Engineering a Minibinder for an ArsR Family Regulator

The target is an archaeal ArsR family transcriptional regulator, or one domain of it: MAKTLTEPDAERFVIELLRMRGPMTTREIEEIAQKEGKRCPDETVLFLTKLRSKGIIKGEISEERRGWVWSI

The starting design is an 81-residue minibinder: SVEEVKEEVEDLIDIVNEPLRGLMKLQRGLDRVTDRAMDANSKNSKEIFKIYAEISLKIMGKADKLFSIKEKLEEILELLS

Folding the sequences together gives this model.
Amino acid sequence: MAKTLTEPDAERFVIELLRMRGPMTTREIEEIAQKEGKRCPDETVLFLTKLRSKGIIKGEISEERRGWVWSI
Amino acid sequence: SVEEVKEEVEDLIDIVNEPLRGLMKLQRGLDRVTDRAMDANSKNSKEIFKIYAEISLKIMGKADKLFSIKEKLEEILELLS
């Protein structure tokens, strides 16, 4: 029963989440969105990659987390 | 007409979305395979992750360029408004 957020709402959701929790993996972001009944407008990783390309968030590859980690 | 051109630009944006989705599918598959490979072969897990990171950086670089093209197409659409 997840509600698909508009792009501005999804961007705000991701930014506030990263501000409050610090760096997060794609899966961690998806899990919190699902718990709050929310969904990004496209695949989460695609949306996060779009935000990164716009300079809104950062992405780094982490060996410990075995994947991309997103941050402000 | 301006409206016909706007529709054509929107069609081009949709074309760019196809390879973007493909790159993200590749990244998701790479994530899954690499995680399994590192668990199955702990002796070589650092080397496996190094290869994963090299591929992932290439995928992200290509995605950045496609998003840049898409942003430029959106600029054209805005100028037509």

The site on the target has two parts: a helix presenting Val45, Leu46, Thr49, Lys50 and Arg52, and strands and a loop presenting Ile61, Glu63, Arg66 and Trp68. Binder helices 1 and 2 lie across both. All structures and outcomes here are computed rather than measured, and real binding may differ. Each mutant is compared with the baseline, the best design so far.

Swapping Asp35 to Lys and Ala53 to Leu in the binder is expected to lower affinity sharply. Asp35, on helix 1, forms a salt bridge with target Arg66, and Ala53, on helix 2, rests against target Ile61. The mutant cannot be placed reliably, so charge repulsion and crowding are only plausible explanations.

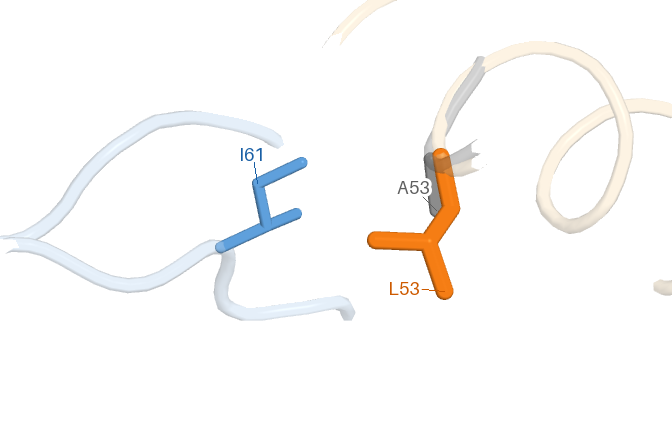
Binder Ala53 to Leu beside target Ile61, with the old side chain gray, the new one orange and the target blue. Throughout, dashed lines are the polar contacts of just the one model drawn; the text counts only contacts that most of the models share.

The mutant with Asp39 to Glu and Phe67 to Val is predicted to bind far less avidly than the baseline. Binder Asp39 pairs with target Arg66, while Phe67 covers target Leu46, Thr49, Lys50 and Ser53. Valine may be too small for that patch, but again no dependable complex emerges.

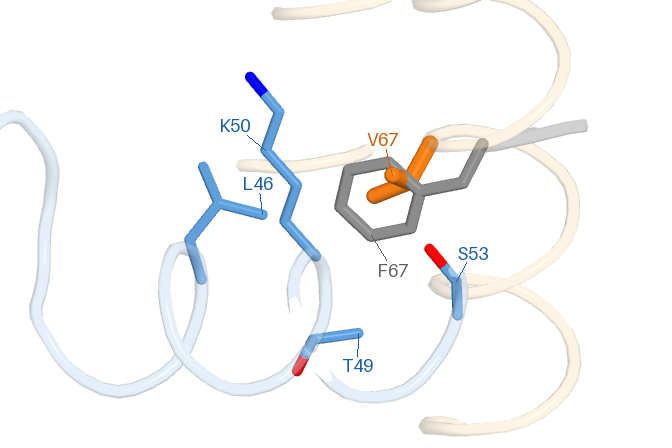
Binder Phe67 to Val, with target Leu46, Thr49, Lys50 and Ser53.

In this model, Arg28 to Lys with Lys46 to His appears to leave the binder better at binding. On helix 1, position 28 moves its salt bridge from target Glu30 to Glu43 and still touches Val45. On helix 2, histidine replaces a salt bridge to target Glu63 with a hydrogen bond. Either shorter side chain may suit its acidic partner better. This mutant becomes the baseline.

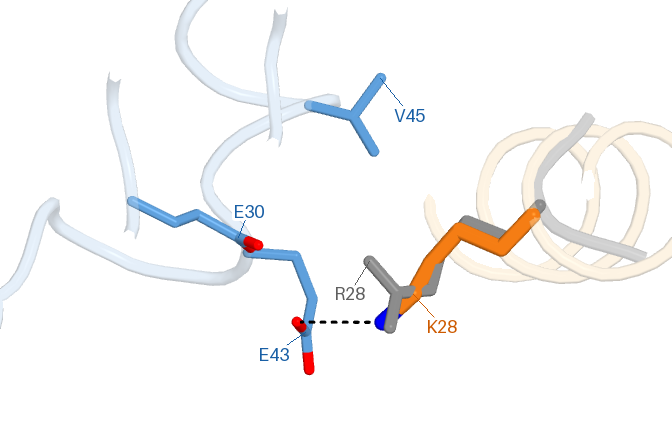
Binder Arg28 to Lys, with target Glu30, Glu43 and Val45.

Swapping Tyr52 to Val and Met60 to Leu in binder helix 2 is expected to lower affinity. Leucine keeps methionine's contacts with target Thr49, Arg52 and Trp68, but valine loses tyrosine's reach to target Gly67. The missing ring may be the cost, despite new contacts along helix 1.

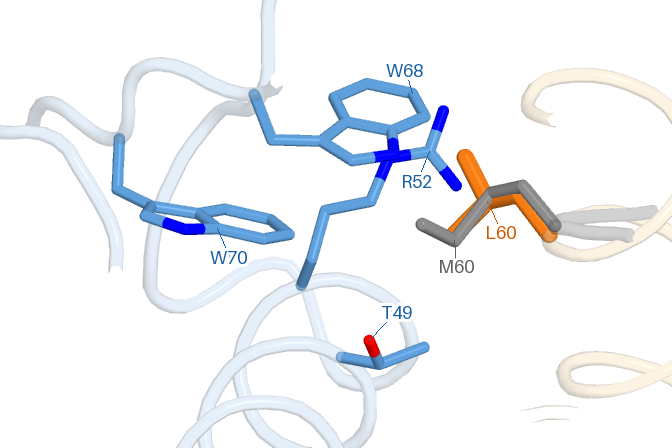
Binder Met60 to Leu, with target Thr49, Arg52, Trp68 and Trp70.

The Glu71 to Ser mutant is predicted to bind about as well as the baseline. This helix 2 glutamate only grazes target Lys54, and serine makes no lasting contact, so there seems little to lose. The swap is not kept.

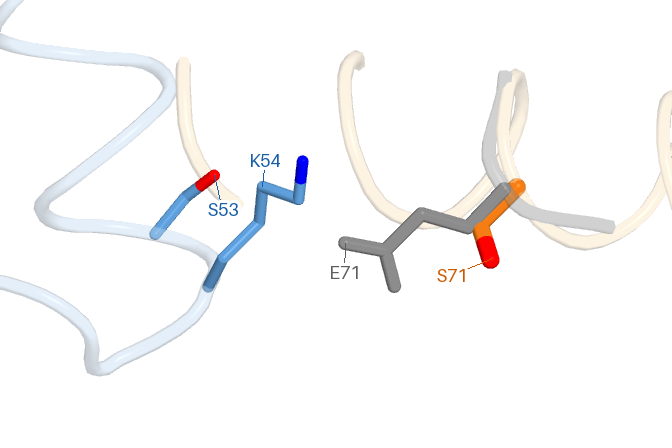
Binder Glu71 to Ser, with target Ser53 and Lys54.

Asn17 to Tyr appears, in the model, to improve binding. Asparagine at this helix 1 position has no stable partner, whereas tyrosine lies against target Leu46 and hydrogen-bonds to Lys50. A ring tipped with a hydroxyl seems well matched to a nonpolar surface bordered by a charge. Tyr17 joins the baseline.

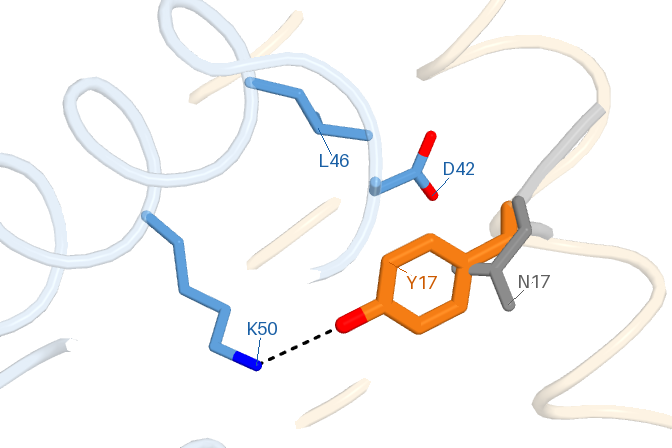
Binder Asn17 to Tyr, with target Asp42, Leu46 and Lys50.

Swapping Met38 to Glu and Phe49 to His in the binder is expected to lower affinity greatly. Glutamate preserves methionine's contact with target Arg66 and adds a salt bridge. On helix 2, however, Phe49 spans target Ile61, Ser62, Glu63 and Arg66, and the smaller, more polar histidine retains only Glu63. The lost packing probably outweighs the new charge pair.

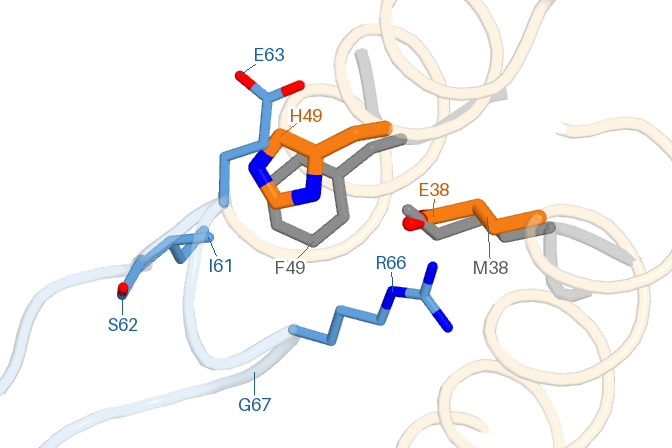
Binder Phe49 to His and Met38 to Glu, with target Ile61, Ser62, Glu63, Arg66 and Gly67.

The mutant with Leu57 to Ile and Phe67 to Ser, both on helix 2, is predicted to bind far less avidly than the baseline. Isoleucine still meets target Ile61 and Trp68, but serine gives up the phenyl ring's whole footprint on the target helix, and some helix 1 contacts vanish too. Position 67 is the likelier cause, although it is not changed alone.

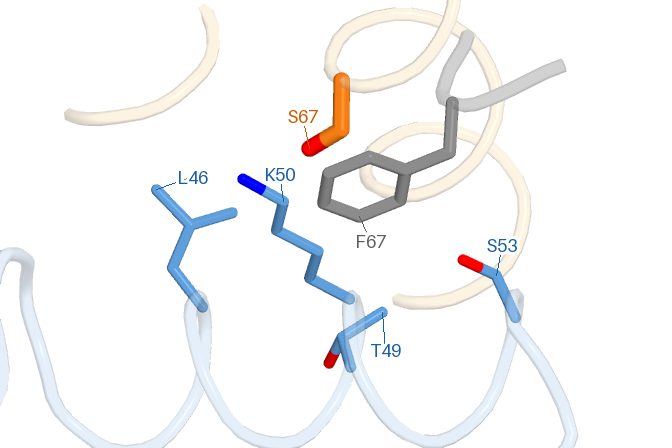
Binder Phe67 to Ser, with target Leu46, Thr49, Lys50 and Ser53.

In this model, Met24 to Trp with Tyr52 to Gln leaves the binder much worse at binding. Met24, on helix 1, nestles against target Val45, Leu46 and Thr49. Tryptophan instead meets Glu43 and Val45, and binder Lys28 loses both those partners, which suggests crowding. Meanwhile, glutamine exchanges tyrosine's contact with target Gly67 for a faint brush with Ile61.

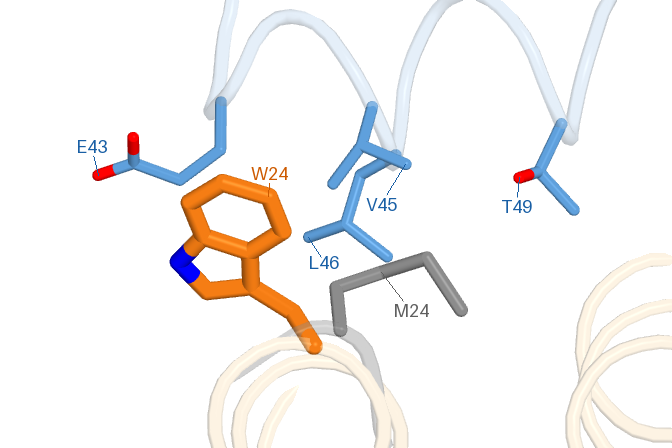
Binder Met24 to Trp, with target Glu43, Val45, Leu46 and Thr49.

Asp64 to Glu in binder helix 2 is expected to lower affinity. Both acids form a salt bridge with target Arg52, so that pairing does not explain the result. The extra methylene may shift the binder: some contacts appear elsewhere, while its Met24 leaves target Thr49 and its Leu57 leaves target Trp68.

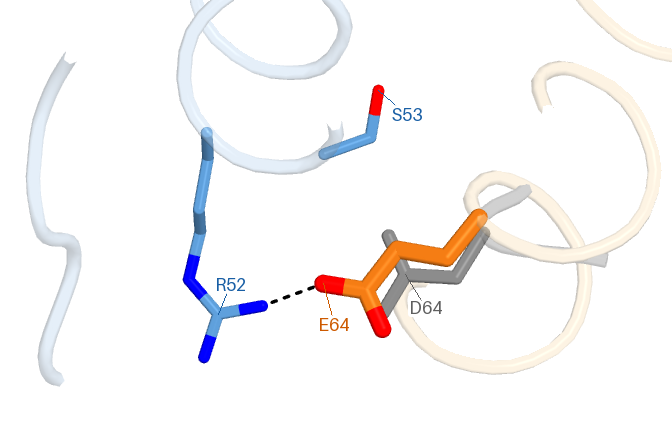
Binder Asp64 to Glu, with target Arg52 and Ser53.

The Arg21 to Ser mutant is predicted to bind less avidly than the baseline. Arginine extends from helix 1 to lie against target Asp42 and form a salt bridge with it. Serine, short and uncharged, does neither, which probably accounts for the decline.

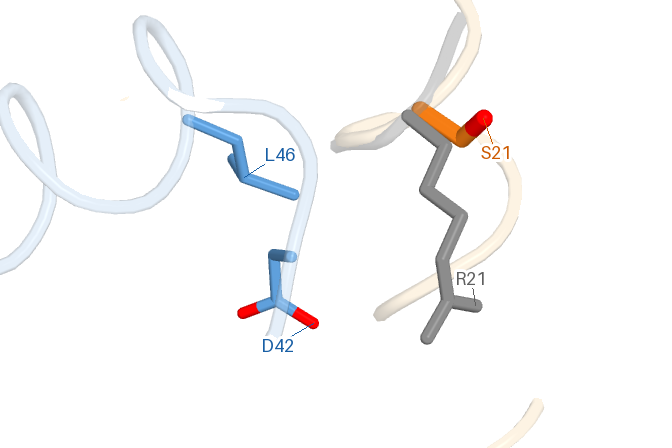
Binder Arg21 to Ser, with target Asp42 and Leu46.

Met24 to Phe with Met38 to Arg appears, as modelled, to weaken binding. Like tryptophan, phenylalanine at binder position 24 abandons target Leu46 and Thr49 for Glu43 while retaining Val45. Arginine gains a salt bridge to target Glu63 but brings a positive charge near Arg66, where methionine offers neutral packing. Either swap could be responsible.

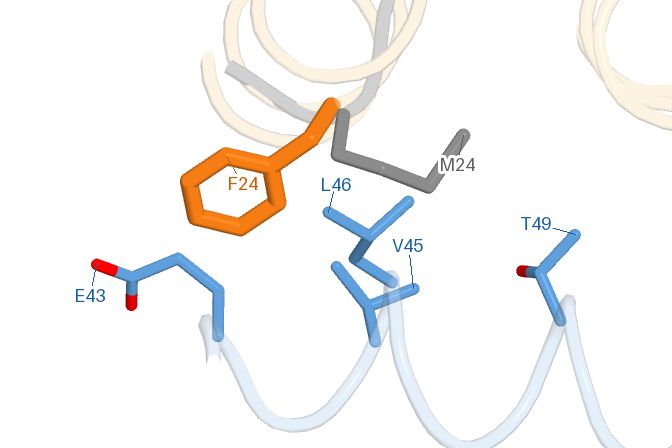
Binder Met24 to Phe, with target Glu43, Val45, Leu46 and Thr49.

Swapping Leu20 to Ile and Ser56 to Ala in the binder is expected to leave affinity essentially intact. On helix 1, either isomer touches target Leu46. On helix 2, alanine forfeits serine's hydrogen bond to target Trp68, but binder Gln27 forms one with the same residue, perhaps compensating. The baseline is unchanged.

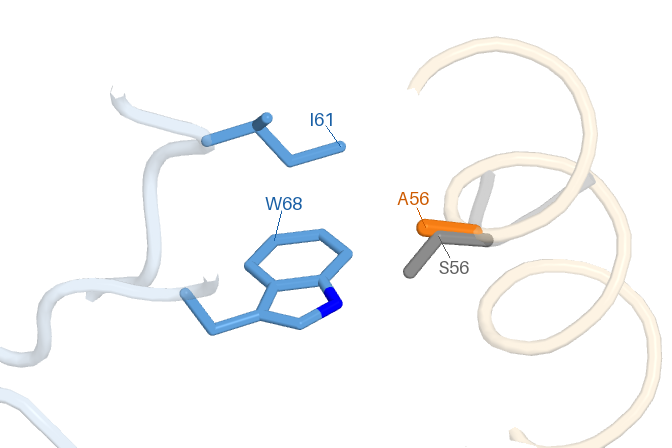
Binder Ser56 to Ala, with target Ile61 and Trp68.

The mutant with Ala53 to Ser and Lys70 to Glu, both on helix 2, is predicted to bind more avidly than the baseline. Serine touches target Ile61 more lightly than alanine does. Binder Lys70 has no consistent partner in the baseline, whereas glutamate forms a salt bridge with target Lys50. The charge reversal is the more plausible source of the gain, though the swaps are not separated. Both are carried forward.

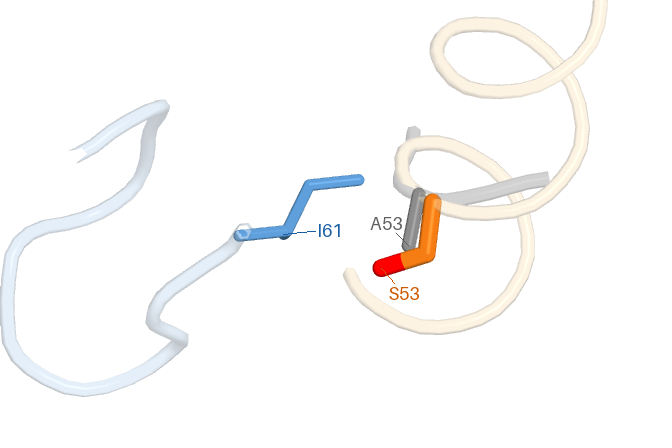
Binder Ala53 to Ser, with target Ile61.

In this model, Phe49 to Tyr appears to leave the binder worse at binding. The ring still covers target Ile61, Ser62, Glu63 and Arg66, and tyrosine adds hydrogen bonds to the target backbone at Ser62 and Gly67. These contacts do not explain the loss, although stripping water from the hydroxyl may cost more than the bonds repay.

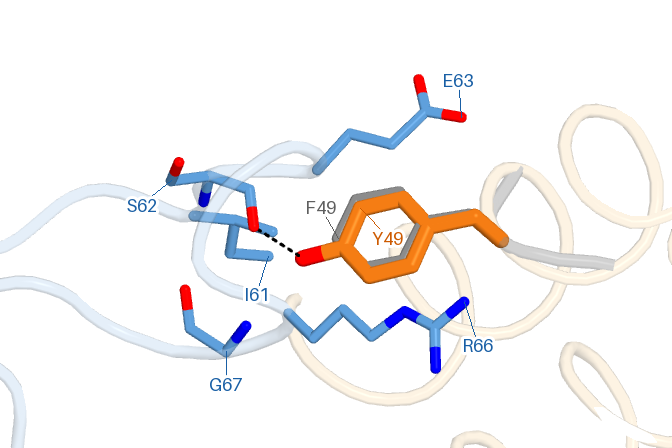
Binder Phe49 to Tyr, with target Ile61, Ser62, Glu63, Arg66 and Gly67.

Phe49 to Asn in the binder is expected to lower affinity steeply. Of the ring's target partners, the small amide keeps only Glu63, and binder Ser56 also loses its hydrogen bond to target Trp68. This single swap supports the inference drawn from histidine, that the patch needs a broad nonpolar face.

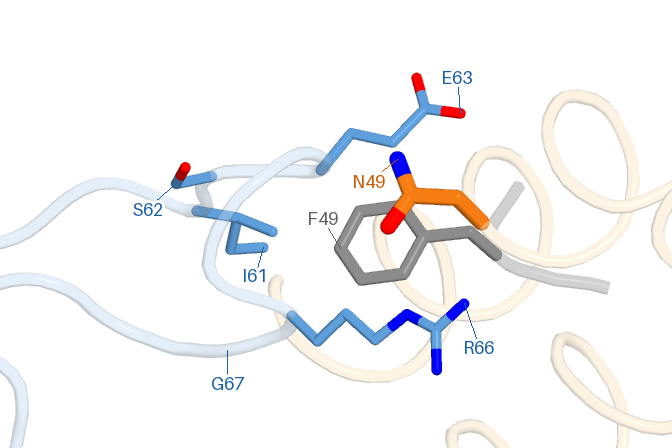
Binder Phe49 to Asn, with target Ile61, Ser62, Glu63, Arg66 and Gly67.

The best design combines Asn17 to Tyr, Arg28 to Lys, Lys46 to His, Ala53 to Ser and Lys70 to Glu. Its interface is modelled with confidence, and it is predicted to bind far better than the starting design.

Its sequence is: SVEEVKEEVEDLIDIVYEPLRGLMKLQKGLDRVTDRAMDANSKNSHEIFKIYSEISLKIMGKADKLFSIEEKLEEILELLS

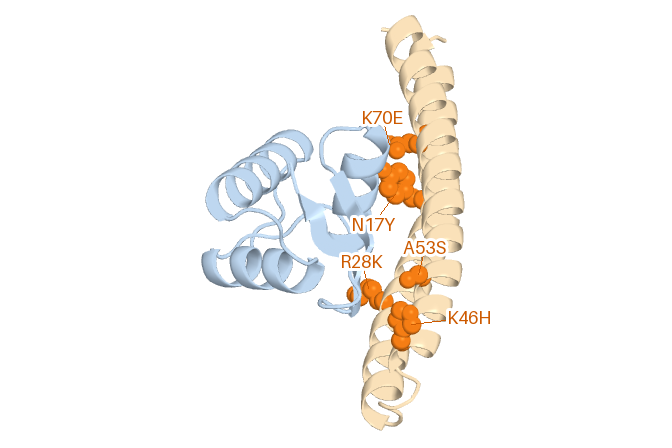
The final complex, with the target pale blue, the binder pale orange and side chains that differ from the start as orange spheres.

The predictions favor a binder with well-fitted nonpolar side chains on both parts of the site. Binder Phe49, Tyr52 and Leu57 cover the target's strands, Met24 and Phe67 cover its helix, and Met60 spans the two. Binder Tyr17 extends this surface over target Leu46 and bonds to Lys50.

Around that core, they favor complementary polar groups. Binder Arg21 and Lys28 meet target Asp42 and Glu43, and binder His46 hydrogen-bonds to target Glu63. Binder acids answer the target's bases: Asp35 and Asp39 for Arg66, Asp64 for Arg52, and Glu70 for Lys50.

Single swaps argue against making binder position 49 more polar, lengthening the acid at 64 or removing the arginine at 21. Paired swaps argue, less directly, against aromatic rings at 24, charges at 38, smaller side chains at 52 or 67, and lysine at 35 with leucine at 53. An added hydrogen bond or salt bridge does not by itself ensure better predicted binding.